# Reading the RecX surface through a minibinder

The surface that this binder covers on the regulatory protein RecX from Luteimonas is made of one face of a helix and the loops nearby. It offers alanine, leucine and valine side chains and a tryptophan, with charged residues alongside. The binder is a helical miniprotein of 63 residues.

Target sequence: MRTKTPSEAAALVDARGIEPGPVDEADAGADSGSRARRRRGEATPAQRALALLVRREHSRPELQRKLIARGVSDDAAEAAVATMVEAGWQDDARFAASLARARVMAGYGPIRIEAELGTHGLGADVVAGALQSIEEDGDADWPARALDLLERRFDAGVLAGDVASRRKAGDFLIRRGFGAEVMRNAIRRFCGR

Starting binder: QNYRPLTREEKEEIIREIVEMLRQGFKGLQIAAKIQAKHPVSPGTLIELFRKGLRIDEARRRQ

In silico complex, binder last:
């Protein structure tokens, strides 16, 4: 039934989001010094960048780093990423909101989210905007989220009766990125009802 | 440039257009340019519709 050669891109699209360009022979090679296109199916740096972004949001430095890791020259990667930014395909604020939401849904608190966004070199305003977007969505009740995590992972009777178990639960919440006051209040509520 | 919220029907139309262009072998930049020339869709919305179209195209390729 398939009329076109099955796209290896569909079968090979992975967590990194690189998609081979099976039918686009019109690309101009971003590789300086090469005007002849002898390697059929080679995607341009811009096409590679968009393929990553279609899989998920990327921060600007992450997108650039992935292109370079895949053999794109530093200058070509920078130009491709700039093109993606100019067209609105890449947007650090949209990336930050997307990452923050994914982490909230995975059970992480605001301190972990801020730290992870910081590894992407995002400015304080962008990070604050991402957390604000979580608050606007109604998902930033950190005390309630910490308590829900305890309810899913621990037994209230065990924590009420054992100091070592309470310390373990507190360490868990801290590693998840909840603040100490939120952590202590969540454990107190969980154990005392 | 003058984006507005799209109706469900408008989004579904864009998704169908994306799937057809993917089947024809157009690349994402070509598709994005064609869609934005025709529809008042923001880049953020367009990329989400593109993801939906890609999933549909991939599913059809497996049949």
């Amino acid at each position: 039934m398939r009329t076109k050669t099955p796209s290896e891109a569909a079968a090979l699209v992975d967590a990194r989001g690189i998609e081979p360009g099976p039918v686009d022979e019109a690309d101009a090679g971003a590789d300086s010094g090469s005007r002849a296109r002898r390697r059929r199916g080679e995607a341009t740096p811009a096409q590679r960048a968009l393929a990553l972004l279609v899989r998920r949001e990327h921060s600007r430095p992450e997108l650039q780093r992935k292109l370079i890791a895949r053999g794109v020259s530093d200058d070509a990667a920078e130009a491709a990423v700039a093109t993606m930014v100019e067209a609105g395909w890449q947007d650090d604020a949209r990336f930050a909101a997307s990452l923050a939401r994914a982490r909230v849904m995975a059970g992480y608190g605001p301190i972990r989210i801020e730290a992870e966004l910081g590894t992407h070199g995002l400015g304080a305003d962008v990070v604050a905007g991402a957390l604000q977007s979580i608050e606007e969505d109604g998902d930033a009740d950190w005390p309630a989220r910490a308590l829900d995590l305890l309810e899913r992972r621990f037994d209230a009777g065990v924590l009420a009766g054992d100091v070592a178990s309470r310390r373990k639960a507190g360490d868990f919440l801290i590693r998840r990125g909840f603040g100490a006051e939120v952590m202590r209040n969540a454990i107190r509520r969980f154990c005392g009802r | 440039q003058n984006y507005r919220p799209l109706t469900r029907e408008e989004k579904e139309e864009i998704i169908r257009e994306i799937v057809e262009m993917l089947r024809q072998g157009f690349k994402g930049l070509q598709i994005a340019a064609k869609i934005q020339a025709k529809h008042p869709v923001s880049p953020g919305t367009l990329i989400e519709l593109f993801r939906k179209g890609l999933r549909i195209d991939e599913a059809r390729r497996r049949q």

Nothing here has been measured: every structure and every effect on binding is a model's prediction.

In the starting design, the binder's second helix sets L29 against target A46 and L50, and A32 against target W89. Its third helix lays P43, L46, I47, F50, R51 and L54 across a patch that includes target G88, W89, L53, V54 and E57.

## 1. R60Y

Q: What does R60Y in the binder mean for binding to RecX?

A: Essentially unaltered binding is predicted. Position 60 lies near the end of the third helix, where neither arginine nor tyrosine keeps a lasting contact with the target. The modelled pose moves, but the ring finds no partner, and the starting design remains the best so far.

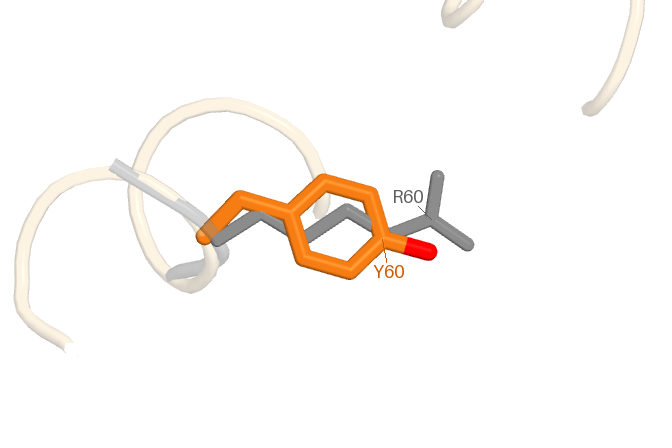
R60Y, with the old binder laid onto the new pose, the old side chain gray and the new one orange; target residues, blue in the close-ups, are too distant to be drawn here. Each close-up shows one of several predicted models, with close polar atoms joined by dashes; the text follows the consensus of the predictions, so the two can differ.

## 2. I47Y

Q: Would the binder bind better or worse after I47Y?

A: Worse, according to the model. Binder I47, on the third helix, rests against target L53 and W89. With tyrosine there, the binder cannot be placed reliably, so its new contacts are unknown. A bulky ring with a polar tip may fit poorly between those hydrophobic neighbours. The substitution is dropped.

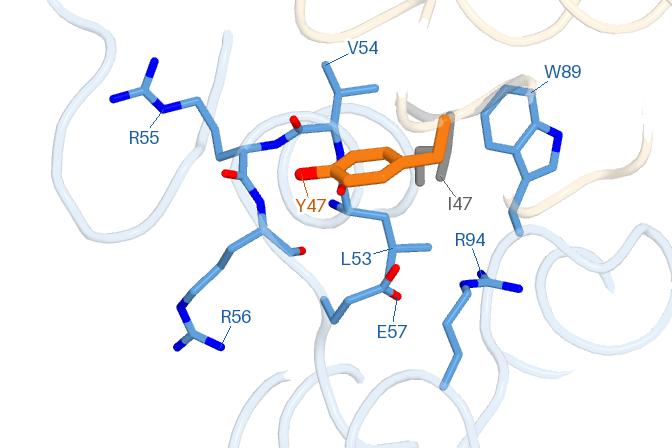
I47Y laid onto the earlier design's pose, with target L53 through E57, W89 and R94.

## 3. R51K

Q: Would swapping the best design so far for the R51K candidate improve binding?

A: No, it is a predicted setback. Binder R51, on the third helix, hydrogen-bonds to the backbone of target L53 and V54, lies against V54 and R56, and forms a salt bridge with E57. The lysine candidate has no dependable pose. Lysine keeps the charge, which suggests that arginine's broad guanidinium group, able to reach several partners at once, matters too. R51 stays.

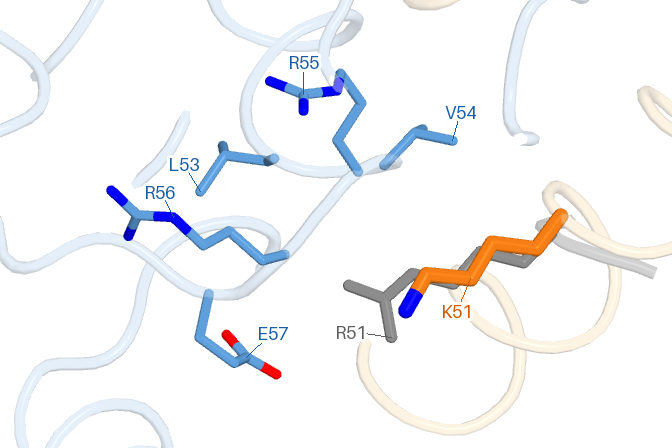
R51K beside target L53, V54, R55, R56 and E57.

## 4. R51E

Q: How is binding affected by R51E?

A: Negatively, in the prediction. The model settles on no trustworthy arrangement for this candidate. Glutamate cannot donate arginine's hydrogen bonds to the target backbone, and it would presumably repel target E57, the former salt-bridge partner. The starting design stands.

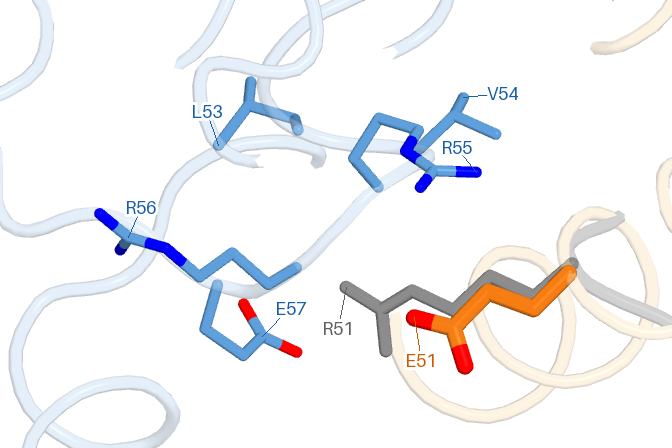
R51E laid onto the earlier design's pose, with target L53 through E57.

## 5. R61K

Q: What is the consequence of R61K for binding?

A: Little change is expected. Binder R61, at the far end of the third helix, only grazes target P6 and A10, so there is probably little to lose. The lysine candidate's placement is uncertain, which leaves that explanation unconfirmed, and the substitution is not kept.

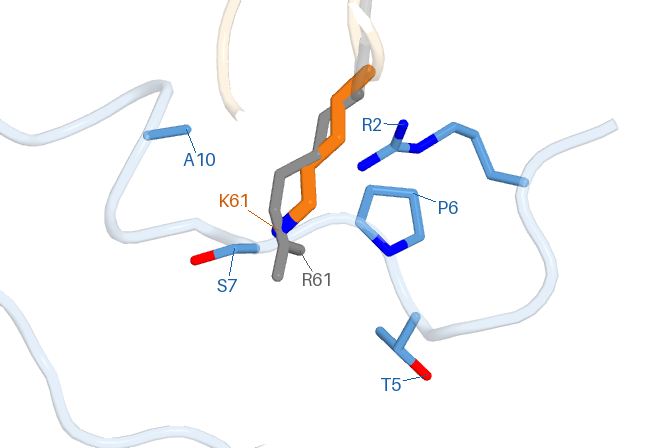
R61K laid onto the earlier design's pose, near target R2, T5, P6, S7 and A10.

## 6. E48K

Q: Does the binder do better or worse with E48K?

A: Neither; predicted binding is similar. Binder E48 sits next to I47 on the third helix but has no consistent contact with the target. That may be why reversing its charge matters so little, although the lysine candidate gives no pose firm enough to check. E48 is retained.

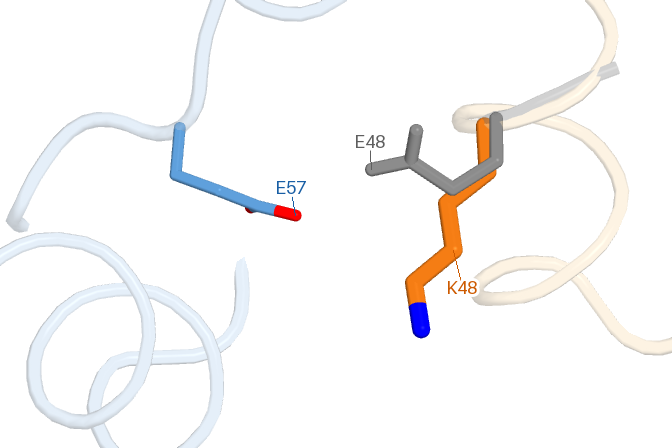
E48K shown with target E57.

## 7. R51P

Q: Would the R51P candidate be a step up from the best design so far?

A: No, the model predicts a step back, and it cannot position the binder with confidence. Proline has neither the reach nor the charge to replace arginine's bonds to the target backbone and E57, and it may also distort the third helix. As lysine and glutamate fall short too, the site appears to prefer arginine itself, which stays.

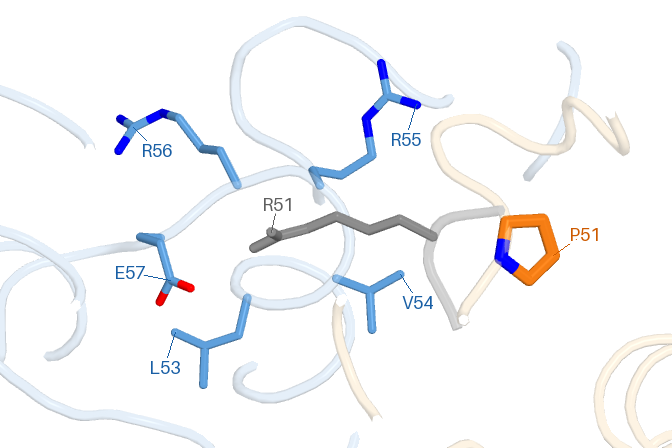
R51P laid onto the earlier design's pose, alongside target L53 through E57.

## 8. Q30R

Q: How does Q30R affect binding?

A: Hardly at all, as computed. Binder Q30, on the second helix, just brushes target D24. Arginine could in principle pair with that aspartate, but the pose changes and it holds no stable contact. A nearby opposite charge does not guarantee a salt bridge. The starting design is still the best so far.

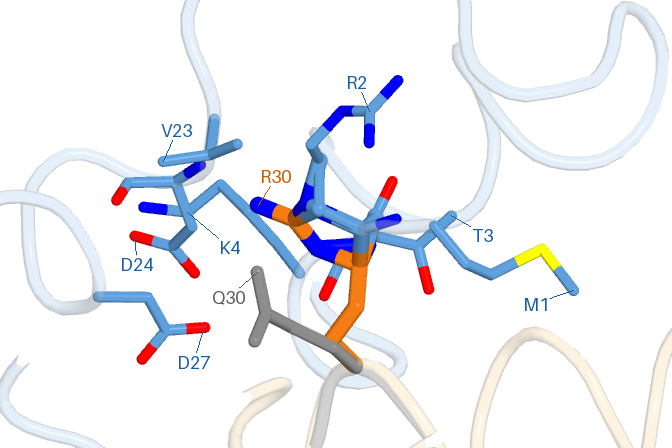
Q30R, with the old binder laid onto the new pose, near target M1 through K4, V23, D24 and D27.

## 9. I47L

Q: What does I47L do to binding?

A: It greatly enhances predicted binding. Binder I47 touches target L53 and W89; leucine, in an adjusted pose, meets V54 and W89. The two side chains are equal in size and both hydrophobic, but leucine branches farther from the backbone and is generally more comfortable in a helix. Its shape plausibly seats better here, without tyrosine's bulk. This candidate becomes the best design so far.

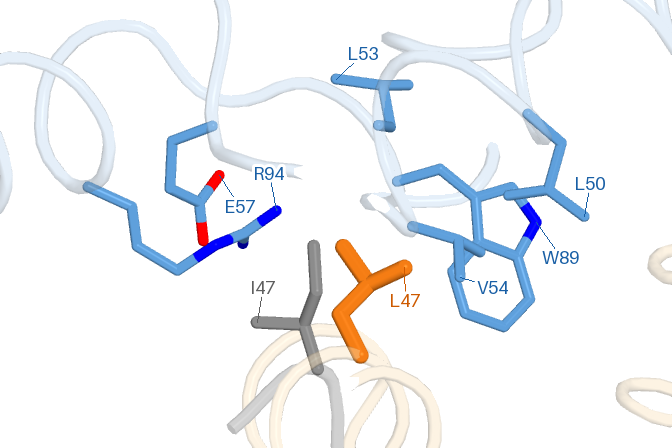
I47L among target L50, L53, V54, E57, W89 and R94.

## 10. L54V

Q: Would binding be better or worse after L54V in the binder?

A: Neither; it is expected to be similar. Binder L54, on the third helix, leans on the target's V54. The shorter valine scarcely reaches that residue, and the pose moves. The contact seems to contribute little in this design, and the I47L candidate goes forward unchanged.

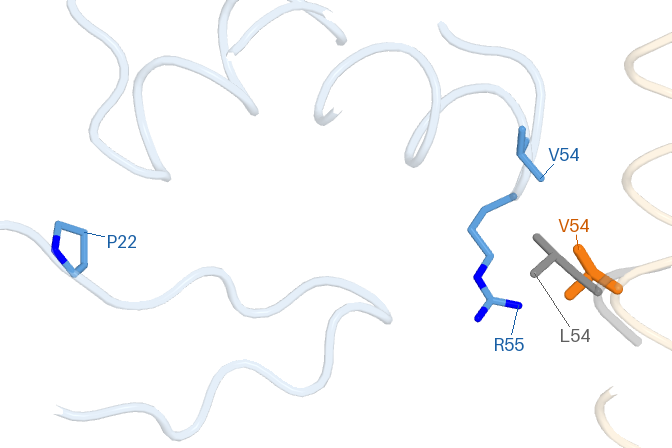
Binder substitution L54V with target P22, V54 and R55.

## 11. L47F

Q: Would trading the best design so far for the L47F candidate help against RecX?

A: No, it is a large predicted setback. Binder L47 nestles against target V54 and W89, whereas the phenylalanine candidate yields no credible pose. Phenylalanine lacks tyrosine's hydroxyl and still loses, so the likely problem for both is the large, rigid ring. L47 is kept.

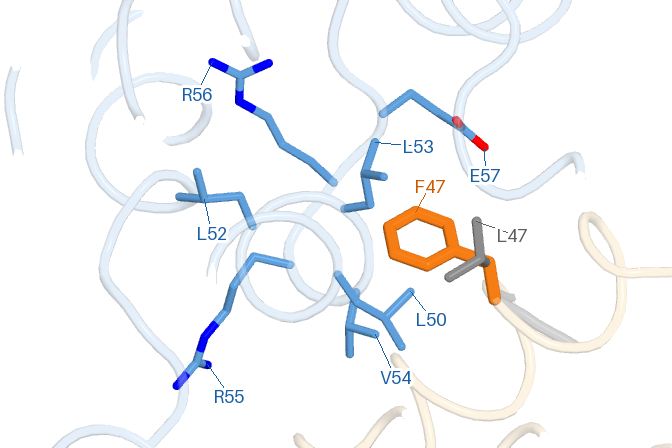
L47F laid onto the earlier design's pose, with target L50 and L52 through E57.

## 12. P43F

Q: How does binding respond to P43F?

A: Very negatively, the model predicts. Binder P43, early in the third helix, fits against the target loop at G88 and W89. No reliable placement emerges with phenylalanine. Compact proline may allow a close approach to this loop that a large ring obstructs, or it may help set the start of the helix. P43 stays.

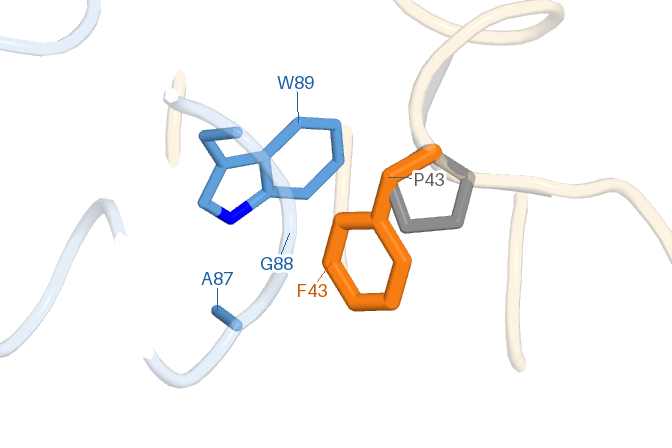
P43F laid onto the earlier design's pose, next to target A87, G88 and W89.

## 13. F50M

Q: Is the binder better or worse off with F50M?

A: Better, in terms of predicted binding. At this third-helix position, phenylalanine and methionine both contact target V54. The pose shifts, however, and binder L54 gains a contact with target R55. The flexible methionine may preserve the hydrophobic fit while letting the helix settle more favorably. M50 joins L47 in the best design so far.

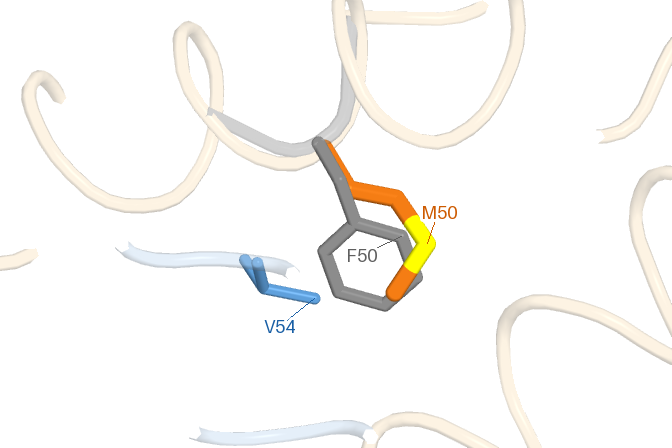
F50M, with the old binder laid onto the new pose, beside target V54.

## 14. A32G

Q: Would the A32G candidate improve on the best design so far?

A: No, it is predicted to be a lateral move. The methyl group of binder A32, on the second helix, sits against target W89. Glycine, in a shifted pose, makes only a glancing contact there. The methyl seems dispensable, perhaps because other binder residues also cover the tryptophan. The substitution is not carried forward.

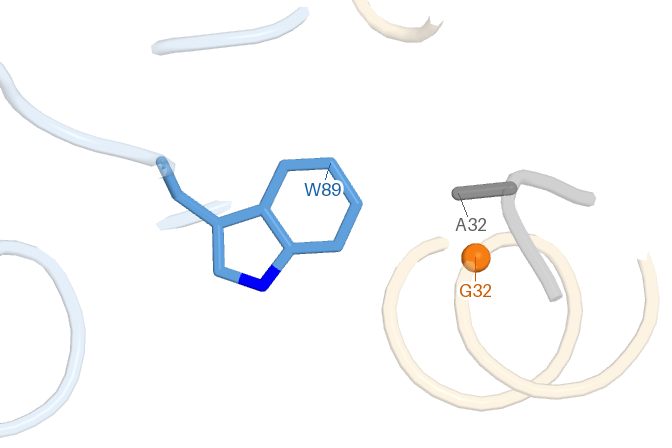
A32G next to target W89.

## 15. G28Y

Q: How is binding affected by G28Y?

A: Positively, by the model's estimate. Binder G28, on the second helix, only skims target L50, while tyrosine spreads across L50, A51 and V54. As the pose adjusts, binder K27 gains a contact with target Q47 and binder R51 loses one with target R55. The gain probably comes from covering hydrophobic surface that glycine leaves open. Y28 is kept.

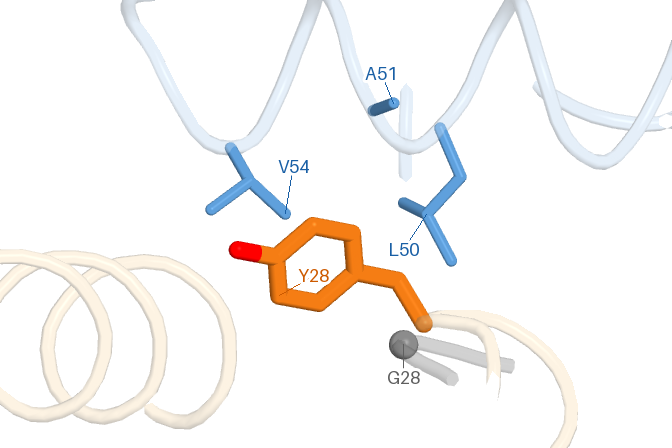
G28Y with target L50, A51 and V54.

## What RecX wants from a binder

The best design overall carries G28Y, I47L and F50M, and it is predicted to bind far better than the start, with a confidently modelled interface.

Final binder: QNYRPLTREEKEEIIREIVEMLRQGFKYLQIAAKIQAKHPVSPGTLLELMRKGLRIDEARRRQ

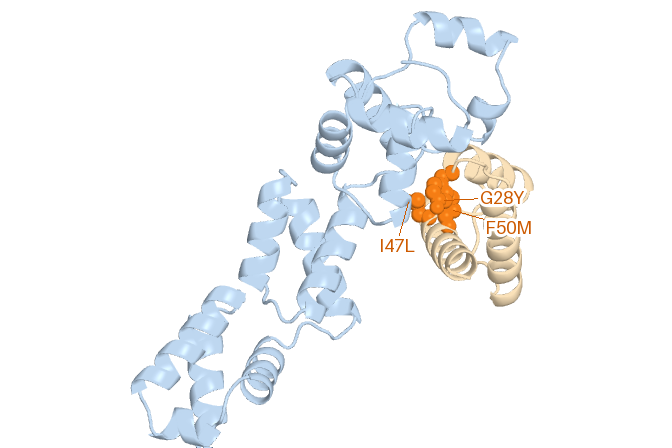
The whole final complex, with the target pale blue, the binder pale orange and the side chains changed by G28Y, I47L and F50M as orange spheres.

The predictions favor a hydrophobic face shaped to target L50, L53, V54 and W89. On the binder's third helix, that means leucine at 47, the largest single gain, with flexible methionine at 50 and compact proline at 43. On the second helix, they favor tyrosine over glycine at 28. Binder L29 covers target A46, Q47 and L50, and binder Q36 and L46 adjoin target W89, though none of these positions is varied here.

Beside that face, the predictions favor arginine at binder 51, bonded to the backbone of target L53 and V54 and paired with E57. Binder E58 also forms a salt bridge with target R55 in the final model, but its contribution is untested.

The substitutions tried at binder 30, 32, 48, 54, 60 and 61 make little predicted difference. What the predictions advise against is an aromatic ring at 47, phenylalanine at 43, and replacing R51, even with positively charged lysine.